User: The target is a DUF1738 domain-containing protein from Arcobacteraceae.

Target sequence: MKTTTVEKLFVETVESAMSAIKFPKTKSQINGSTGRSYTKVNQLLLISSQTINKYESNEWLSKEQAESLNLSIMKDTKGTMLFSTNIKEDANNTYVDKESGEVKPFKVKTYNYYYVFNLDQLEQKKQKENKA

Starting minibinder: EIKLTEQETRNAATFFRAFIKWIALKNGLSEKEYKRILRSFLKNPKLVRKFLRAYAEFMKKELKPSPYGPPPGDGGDGDEYFLAFMKEFLSQP

Co-folded model of the target and the binder:
Amino acid sequence: MKTTTVEKLFVETVESAMSAIKFPKTKSQINGSTGRSYTKVNQLLLISSQTINKYESNEWLSKEQAESLNLSIMKDTKGTMLFSTNIKEDANNTYVDKESGEVKPFKVKTYNYYYVFNLDQLEQKKQKENKA
Amino acid sequence: EIKLTEQETRNAATFFRAFIKWIALKNGLSEKEYKRILRSFLKNPKLVRKFLRAYAEFMKKELKPSPYGPPPGDGGDGDEYFLAFMKEFLSQP
């Protein structure tokens, strides 16, 4: 069976960090804006990214959070994909609530991704000429 | 044929290592056993293809960009993603 470019890159990327695997003694990965630890799958995703990319920091920020701290994302770097779930109301699918008598929407769970960046991927923004 | 960009492929590698680590932790496996699973998996082109097909399908079918950015909390819904992915992986030929 012939190995494709995608398969080769995947294998190489996983293998590149095999010697750096530390289990389970990696520092807890934290949200750099709130100081709170990520939990469950997102913690594992961040540890995996830190290992593969050899980041030293255990702190992560979204693009928006980095910008609010006057940090910019280094050129040609890519964020780490994390997951979230959201609950939203389906306005097209309703029921009558037995206790209140009100027409209420059913709730649906949506699955979403977002990106965060290790502090090692961030740099201080260039000083503006008219900053003061 | 597996259609992933270079960046998507690198994301799949990050996800793969985390997914196998999750399995290892749930089964009480050691670091040596975790590394052995990774190596064994990577040496099997059929398993690598199965994983990558499952990853591509899962990303296509199930995930959308967050309209709200990162959640404020700790991201405490994570296990259900790996459980859902496991189901997709097992369903691949």

All structures and outcomes here are computed predictions, not measurements.

Is Leu52Met/Pro65Ile likely to make the binder stickier toward the target?

Advisor: No, likely far less sticky. Binder Leu52, in helix 3, rests against target Glu7 and Phe10, while loop residue Pro65 touches target Tyr113 and hydrogen-bonds through its backbone to target Asn112. The mutant cannot be placed reliably, and either substitution could be responsible.

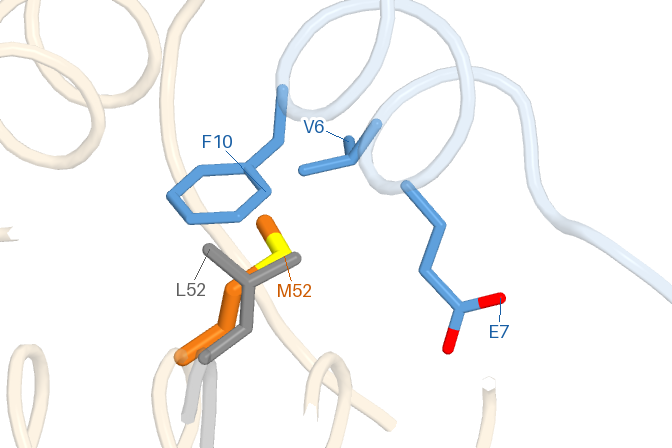
Leu52Met near target Val6, Glu7 and Phe10, with the old side chain gray, the new one orange and target residues blue. Only one of the repeated predictions is pictured each time, with dashes for its possible hydrogen bonds; the text follows the consensus of the predictions, so the two can differ.

User: What would you expect from Ala13Val?

Advisor: Expect roughly unchanged binding. In helix 1, the larger valine keeps alanine's contacts with target Phe10 and Thr13 and reaches target Val14, but binder Arg17 loses Val14, perhaps offsetting the gain.

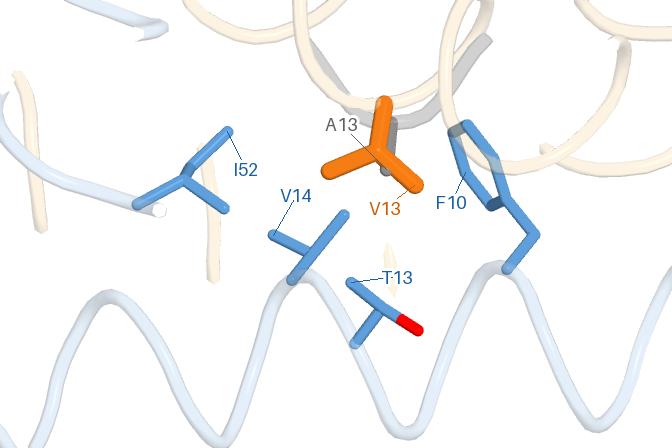
Ala13Val beside target Phe10, Thr13 and Val14.

User: Assess whether Arg10Gln/Phe51Ile damages binding.

Advisor: It does; predicted binding suffers badly, with no dependable binding mode. Binder Arg10 in helix 1 lies against target Leu9, and binder Phe51 in helix 3 meets target Phe10. Shortening either side chain might loosen this hydrophobic patch.

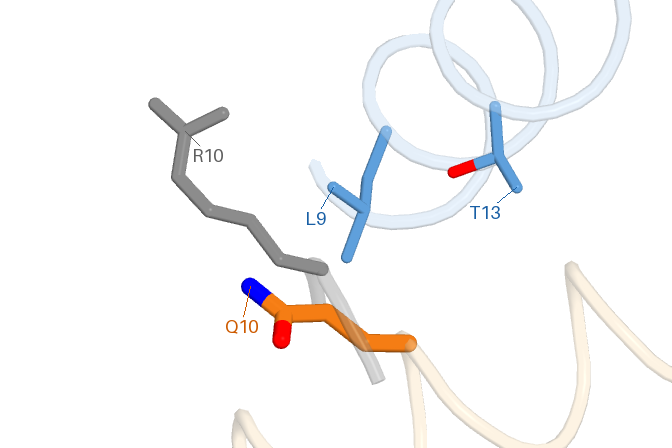
Arg10Gln near target Leu9 and Thr13.

User: How does Pro65Ile alone change affinity?

Advisor: It probably lowers it sharply, again leaving the placement uncertain, so it could account for the Leu52Met/Pro65Ile result. Proline restricts the backbone and may hold this loop in shape against target Asn112 and Tyr113.

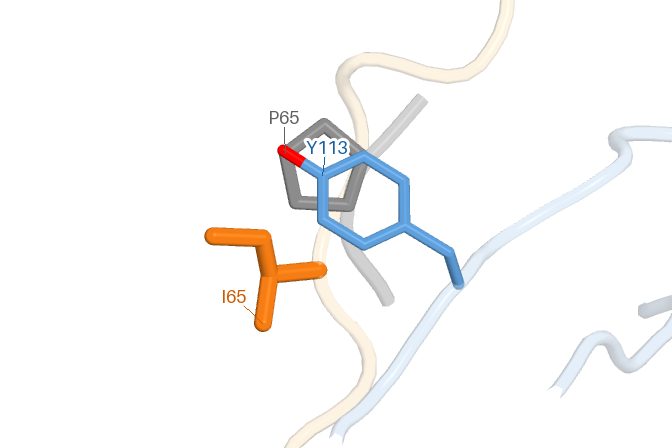
Pro65Ile beside target Tyr113.

User: Does Arg10Phe/Ala13Lys/Val48Ala weaken or strengthen the association?

Advisor: It weakens it greatly in the prediction, and no reliable complex emerges. Binder Arg10 originally touches target Leu9, while binder Ala13 and Val48 flank target Phe10. Lysine may crowd that surface and alanine may underfill it, but the effects cannot be separated.

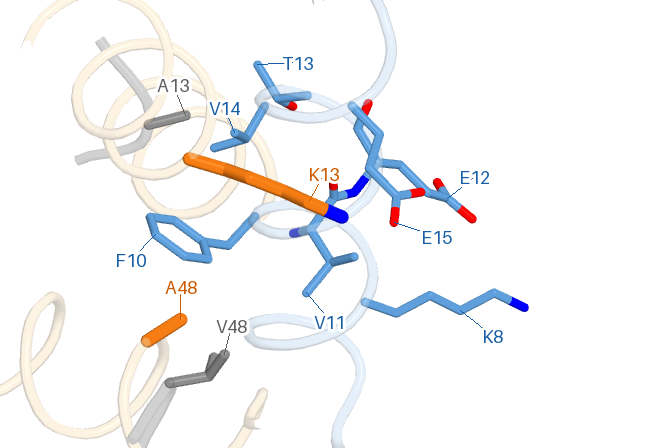
Val48Ala and Ala13Lys near target Phe10, Val11 and Thr13, with the mutant overlaid on the earlier design's pose.

User: Would Ala18Leu/Lys64Glu be preferred over the best design so far?

Advisor: No, the starting design is predicted to bind far better, and the mutant finds no convincing position. Binder Ala18 in helix 1 sits against target Leu44 and Leu45, where leucine might not fit. Binder Lys64 pairs its loop backbone with the target strand at Tyr111 and Tyr113, and charge reversal might disturb that.

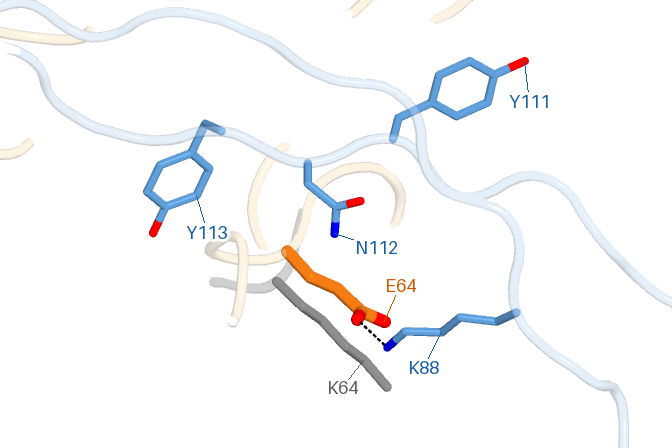
Lys64Glu near target Lys88, Tyr111, Asn112 and Tyr113.

User: Is Phe15Gln/Arg49Leu/Glu80Arg likely to make the binder stickier?

Advisor: No, likely much less sticky, with no trustworthy placement. It removes binder Phe15's ring from target Phe83, along with the salt bridges from binder Arg49 to target Glu7 and from binder Glu80 to target Lys109. Any of these losses could matter.

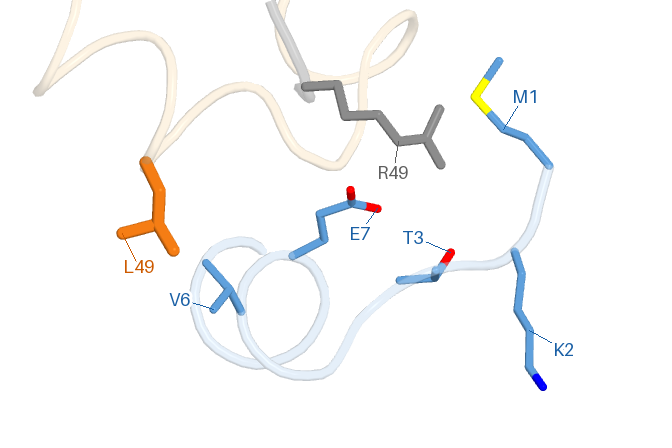
Arg49Leu near target Met1, Lys2 and Glu7, with the mutant overlaid on the earlier design's pose.

User: What would you expect from Leu29Lys/Glu31Pro/Pro67Arg?

Advisor: Expect about the same binding. Binder loop residues Leu29 and Pro67 only graze target Phe23 and Asn112, respectively, while binder Glu31 in helix 2 touches target Ile21 through Phe23. No replacement keeps a lasting contact, so these positions seem peripheral, though gains elsewhere, including binder Tyr81 bonding to target Thr85, may compensate.

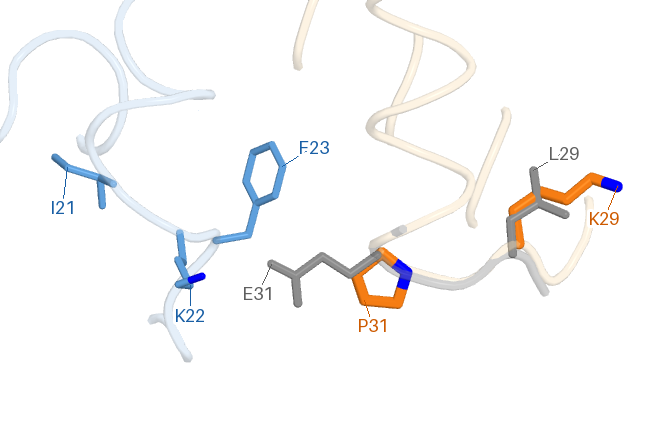
Glu31Pro and Leu29Lys near target Ile21, Lys22 and Phe23.

User: Assess whether Ile2Ser/Arg10Leu/Phe51Ile damages binding.

Advisor: It does; modelled binding suffers severely, and the complex is poorly defined. Binder Ile2 only brushes target Val6 and Glu7. Suspicion falls more on positions 10 and 51, which face target Leu9 and Phe10 and have fared badly together before.

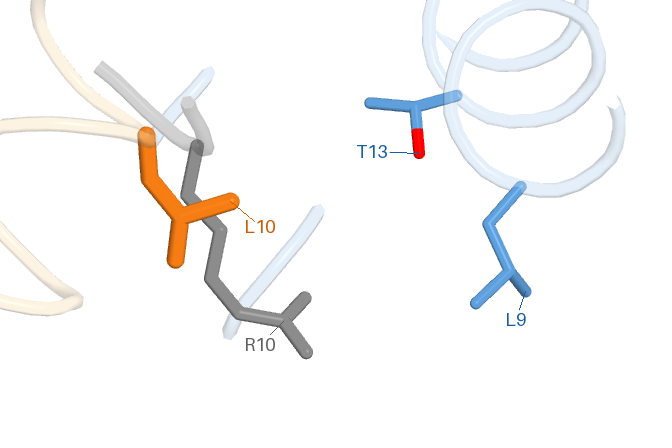
Arg10Leu near target Leu9 and Thr13.

User: How does Lys64Arg change affinity?

Advisor: It probably raises it, making this the best design so far. Arginine keeps the positive charge and the backbone hydrogen bonds to target Tyr111, Asn112 and Tyr113. Binder Glu80 also settles against target Lys109, but the contacts don't clearly explain the gain.

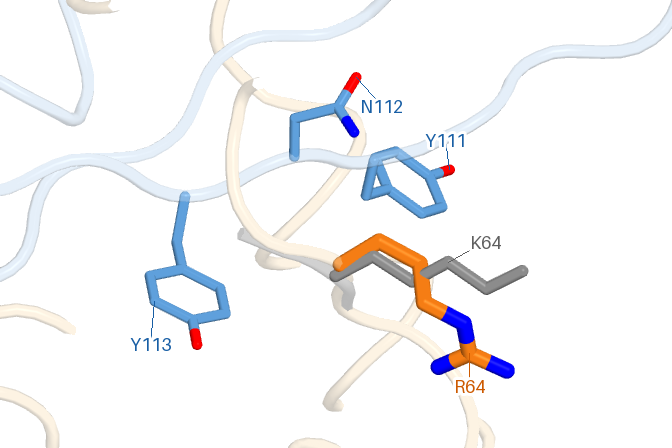
Lys64Arg beside target Tyr111, Asn112 and Tyr113.

User: Does adding Gln7Asn/Glu31Leu/Leu63Met weaken or strengthen the association?

Advisor: It is predicted to weaken it, so only Lys64Arg carries forward. Binder Asn7 still touches target Lys78, position 31 trades target Phe23 for Ile21, and Met63 adds target Asn112. Binder Leu25 loses target Leu44, but no single cause stands out.

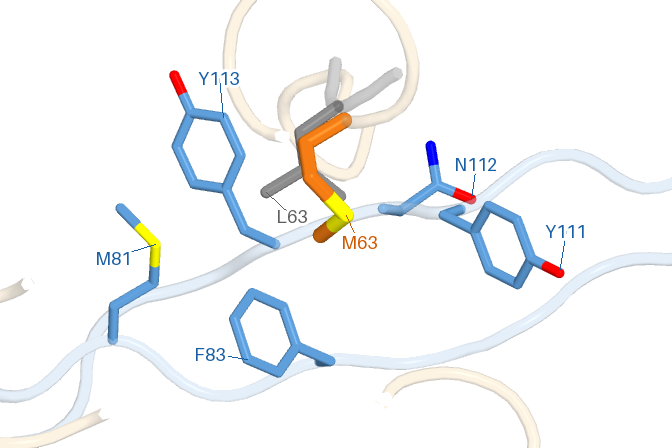
Leu63Met among target Phe83, Tyr111, Asn112 and Tyr113.

User: Would Glu62Tyr/Leu63Met/Ala84Ile be preferred over the best design so far?

Advisor: Yes, it is predicted to bind better, and all three are kept. The binder's flexible Met63 retains target Phe83, Tyr111 and Tyr113 and adds Asn112. Binder position 62 still only skims target Tyr111, and position 84 in helix 4 still rests on it. More hydrophobic bulk may suit this aromatic surface, and binder Asn11 gains a hydrogen bond to target Tyr115. Met63 also appears in the weaker mutant, so it cannot claim the credit.

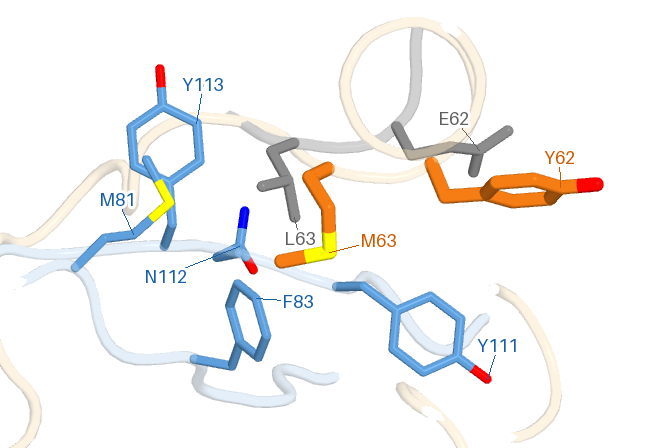
Leu63Met and Glu62Tyr near target Phe83, Tyr111 and Tyr113.

User: Is Leu4Phe/Arg49Val likely to make the binder stickier?

Advisor: No, likely far less sticky. Binder Leu4's contact with target Val6 disappears, as does binder Arg49's salt bridge to target Glu7, which valine cannot form. Binder Arg10 and Thr14 also lose contacts, suggesting that helix 1 shifts.

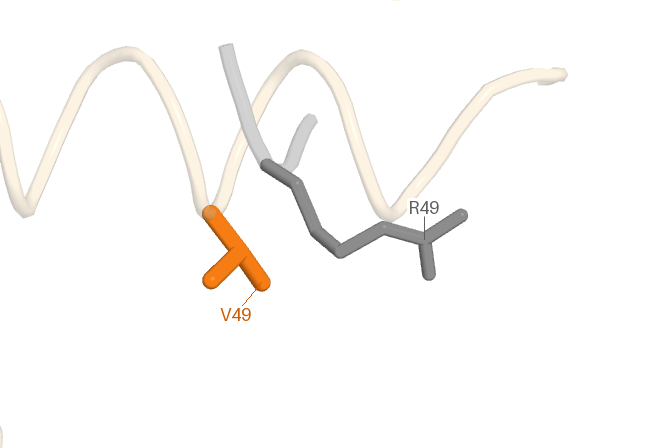
Arg49Val, with the old binder overlaid on the new pose and no target residue close enough to draw.

User: What would you expect from Lys46Arg/Asp77Ala?

Advisor: Expect stronger binding, probably; this becomes the best design so far. Binder position 46 in helix 3 makes no lasting target contact either way. Loop residue Asp77 has none either, but Ala77 touches target Phe83. A methyl group plausibly suits that ring better than a carboxylate, though neither substitution is tested alone. The gain comes despite binder Glu80 losing its salt bridge to target Lys109.

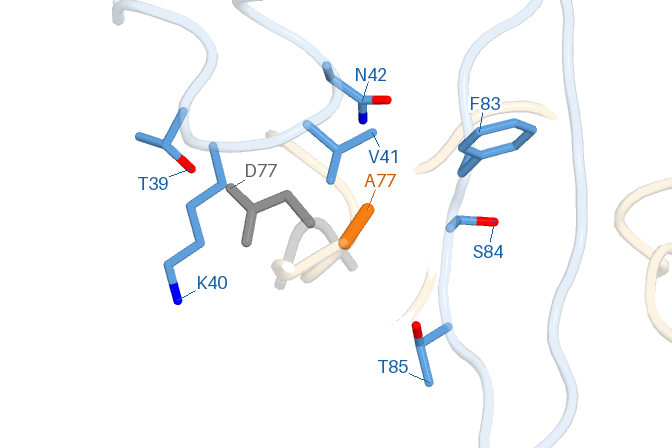
Asp77Ala near target Val41, Phe83 and Thr85.

User: Assess whether Gln7Asp damages binding.

Advisor: It doesn't; predicted binding is stable. In helix 1, aspartate adds a salt bridge to target Lys78, which glutamine merely touches. Binder Asn11 loses its hydrogen bond to target Tyr115, possibly cancelling the benefit, and Gln7 stays.

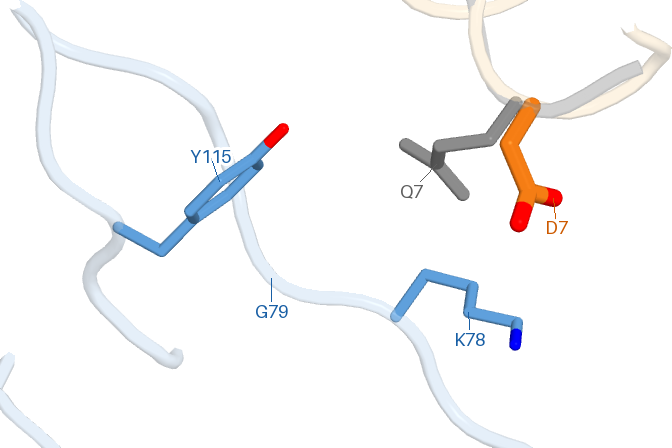
Gln7Asp near target Lys78, Gly79 and Tyr115.

User: How does Phe51Thr change affinity?

Advisor: It probably leaves it unchanged, and Phe51 stays. Threonine still touches target Phe10, and binder Leu52 picks up target Val6. The ring therefore seems dispensable here, which points toward Arg10 in the earlier Phe51Ile mutants, although the replacement and background differ.

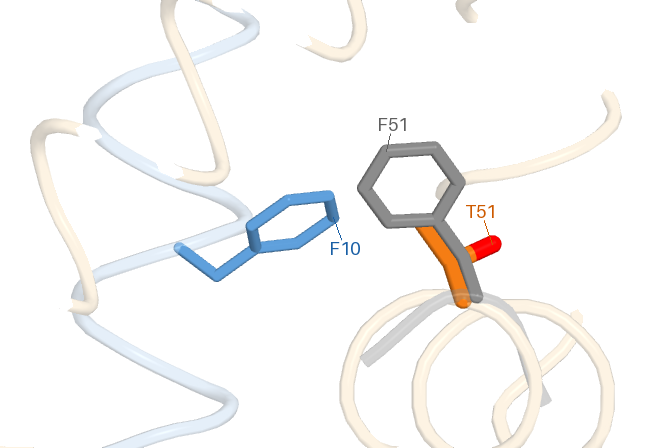
Phe51Thr beside target Phe10.

User: Does Lys21Ala/Glu31Leu/Tyr81Phe weaken or strengthen the association?

Advisor: Neither, by prediction, so it is not kept. Binder Ala21 lets go of target Phe23 and scarcely reaches Leu44. Binder Leu31 exchanges a hydrogen bond to target Phe23 for contact with Ile21. Without the hydroxyl, binder Phe81 loses hydrogen bonds to target Ser84 and Thr85 but still lies against Phe83 and Tyr111. The restored salt bridge from binder Glu80 to target Lys109 may help balance the losses.

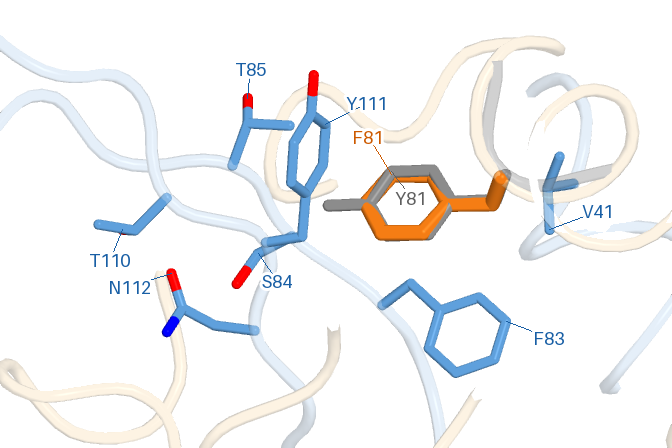
Tyr81Phe among target Phe83, Ser84, Thr85 and Tyr111.

User: Which design is best overall, and what does this target want?

Advisor: The best carries Lys46Arg/Glu62Tyr/Leu63Met/Lys64Arg/Asp77Ala/Ala84Ile. It is predicted to bind far better than the start, with a confidently modelled interface.

Final sequence: EIKLTEQETRNAATFFRAFIKWIALKNGLSEKEYKRILRSFLKNPRLVRKFLRAYAEFMKKYMRPSPYGPPPGDGGAGDEYFLIFMKEFLSQP

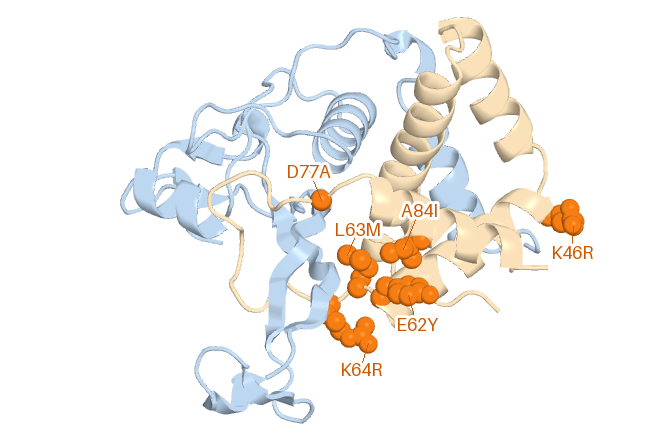
The final complex, with the target pale blue, the binder pale orange and side chains that differ from the start as orange spheres.

The predictions favor hydrophobic cover for the target helix around Phe10 and Val14, supplied by binder Ala13, Phe16, Leu42, Val48 and Leu52. They also favor keeping binder Arg10 against target Leu9, Arg49 paired with target Glu7, and a small Ala18 against target Leu44 and Leu45, though these three change only in combinations.

Along the target strand from Tyr111 to Tyr113, they favor backbone pairing through binder positions 64 and 66, with arginine at 64 and proline at 65. Around target Phe83 and Tyr111, they favor nonpolar or aromatic side chains such as binder Phe15, Met63, Ala77, Tyr81 and Ile84.

Binder positions 21, 29, 31, 51 and 67 tolerate some change. Avoid Pro65Ile, and be wary of replacing Arg10 or Arg49, or of putting a negative charge at 64.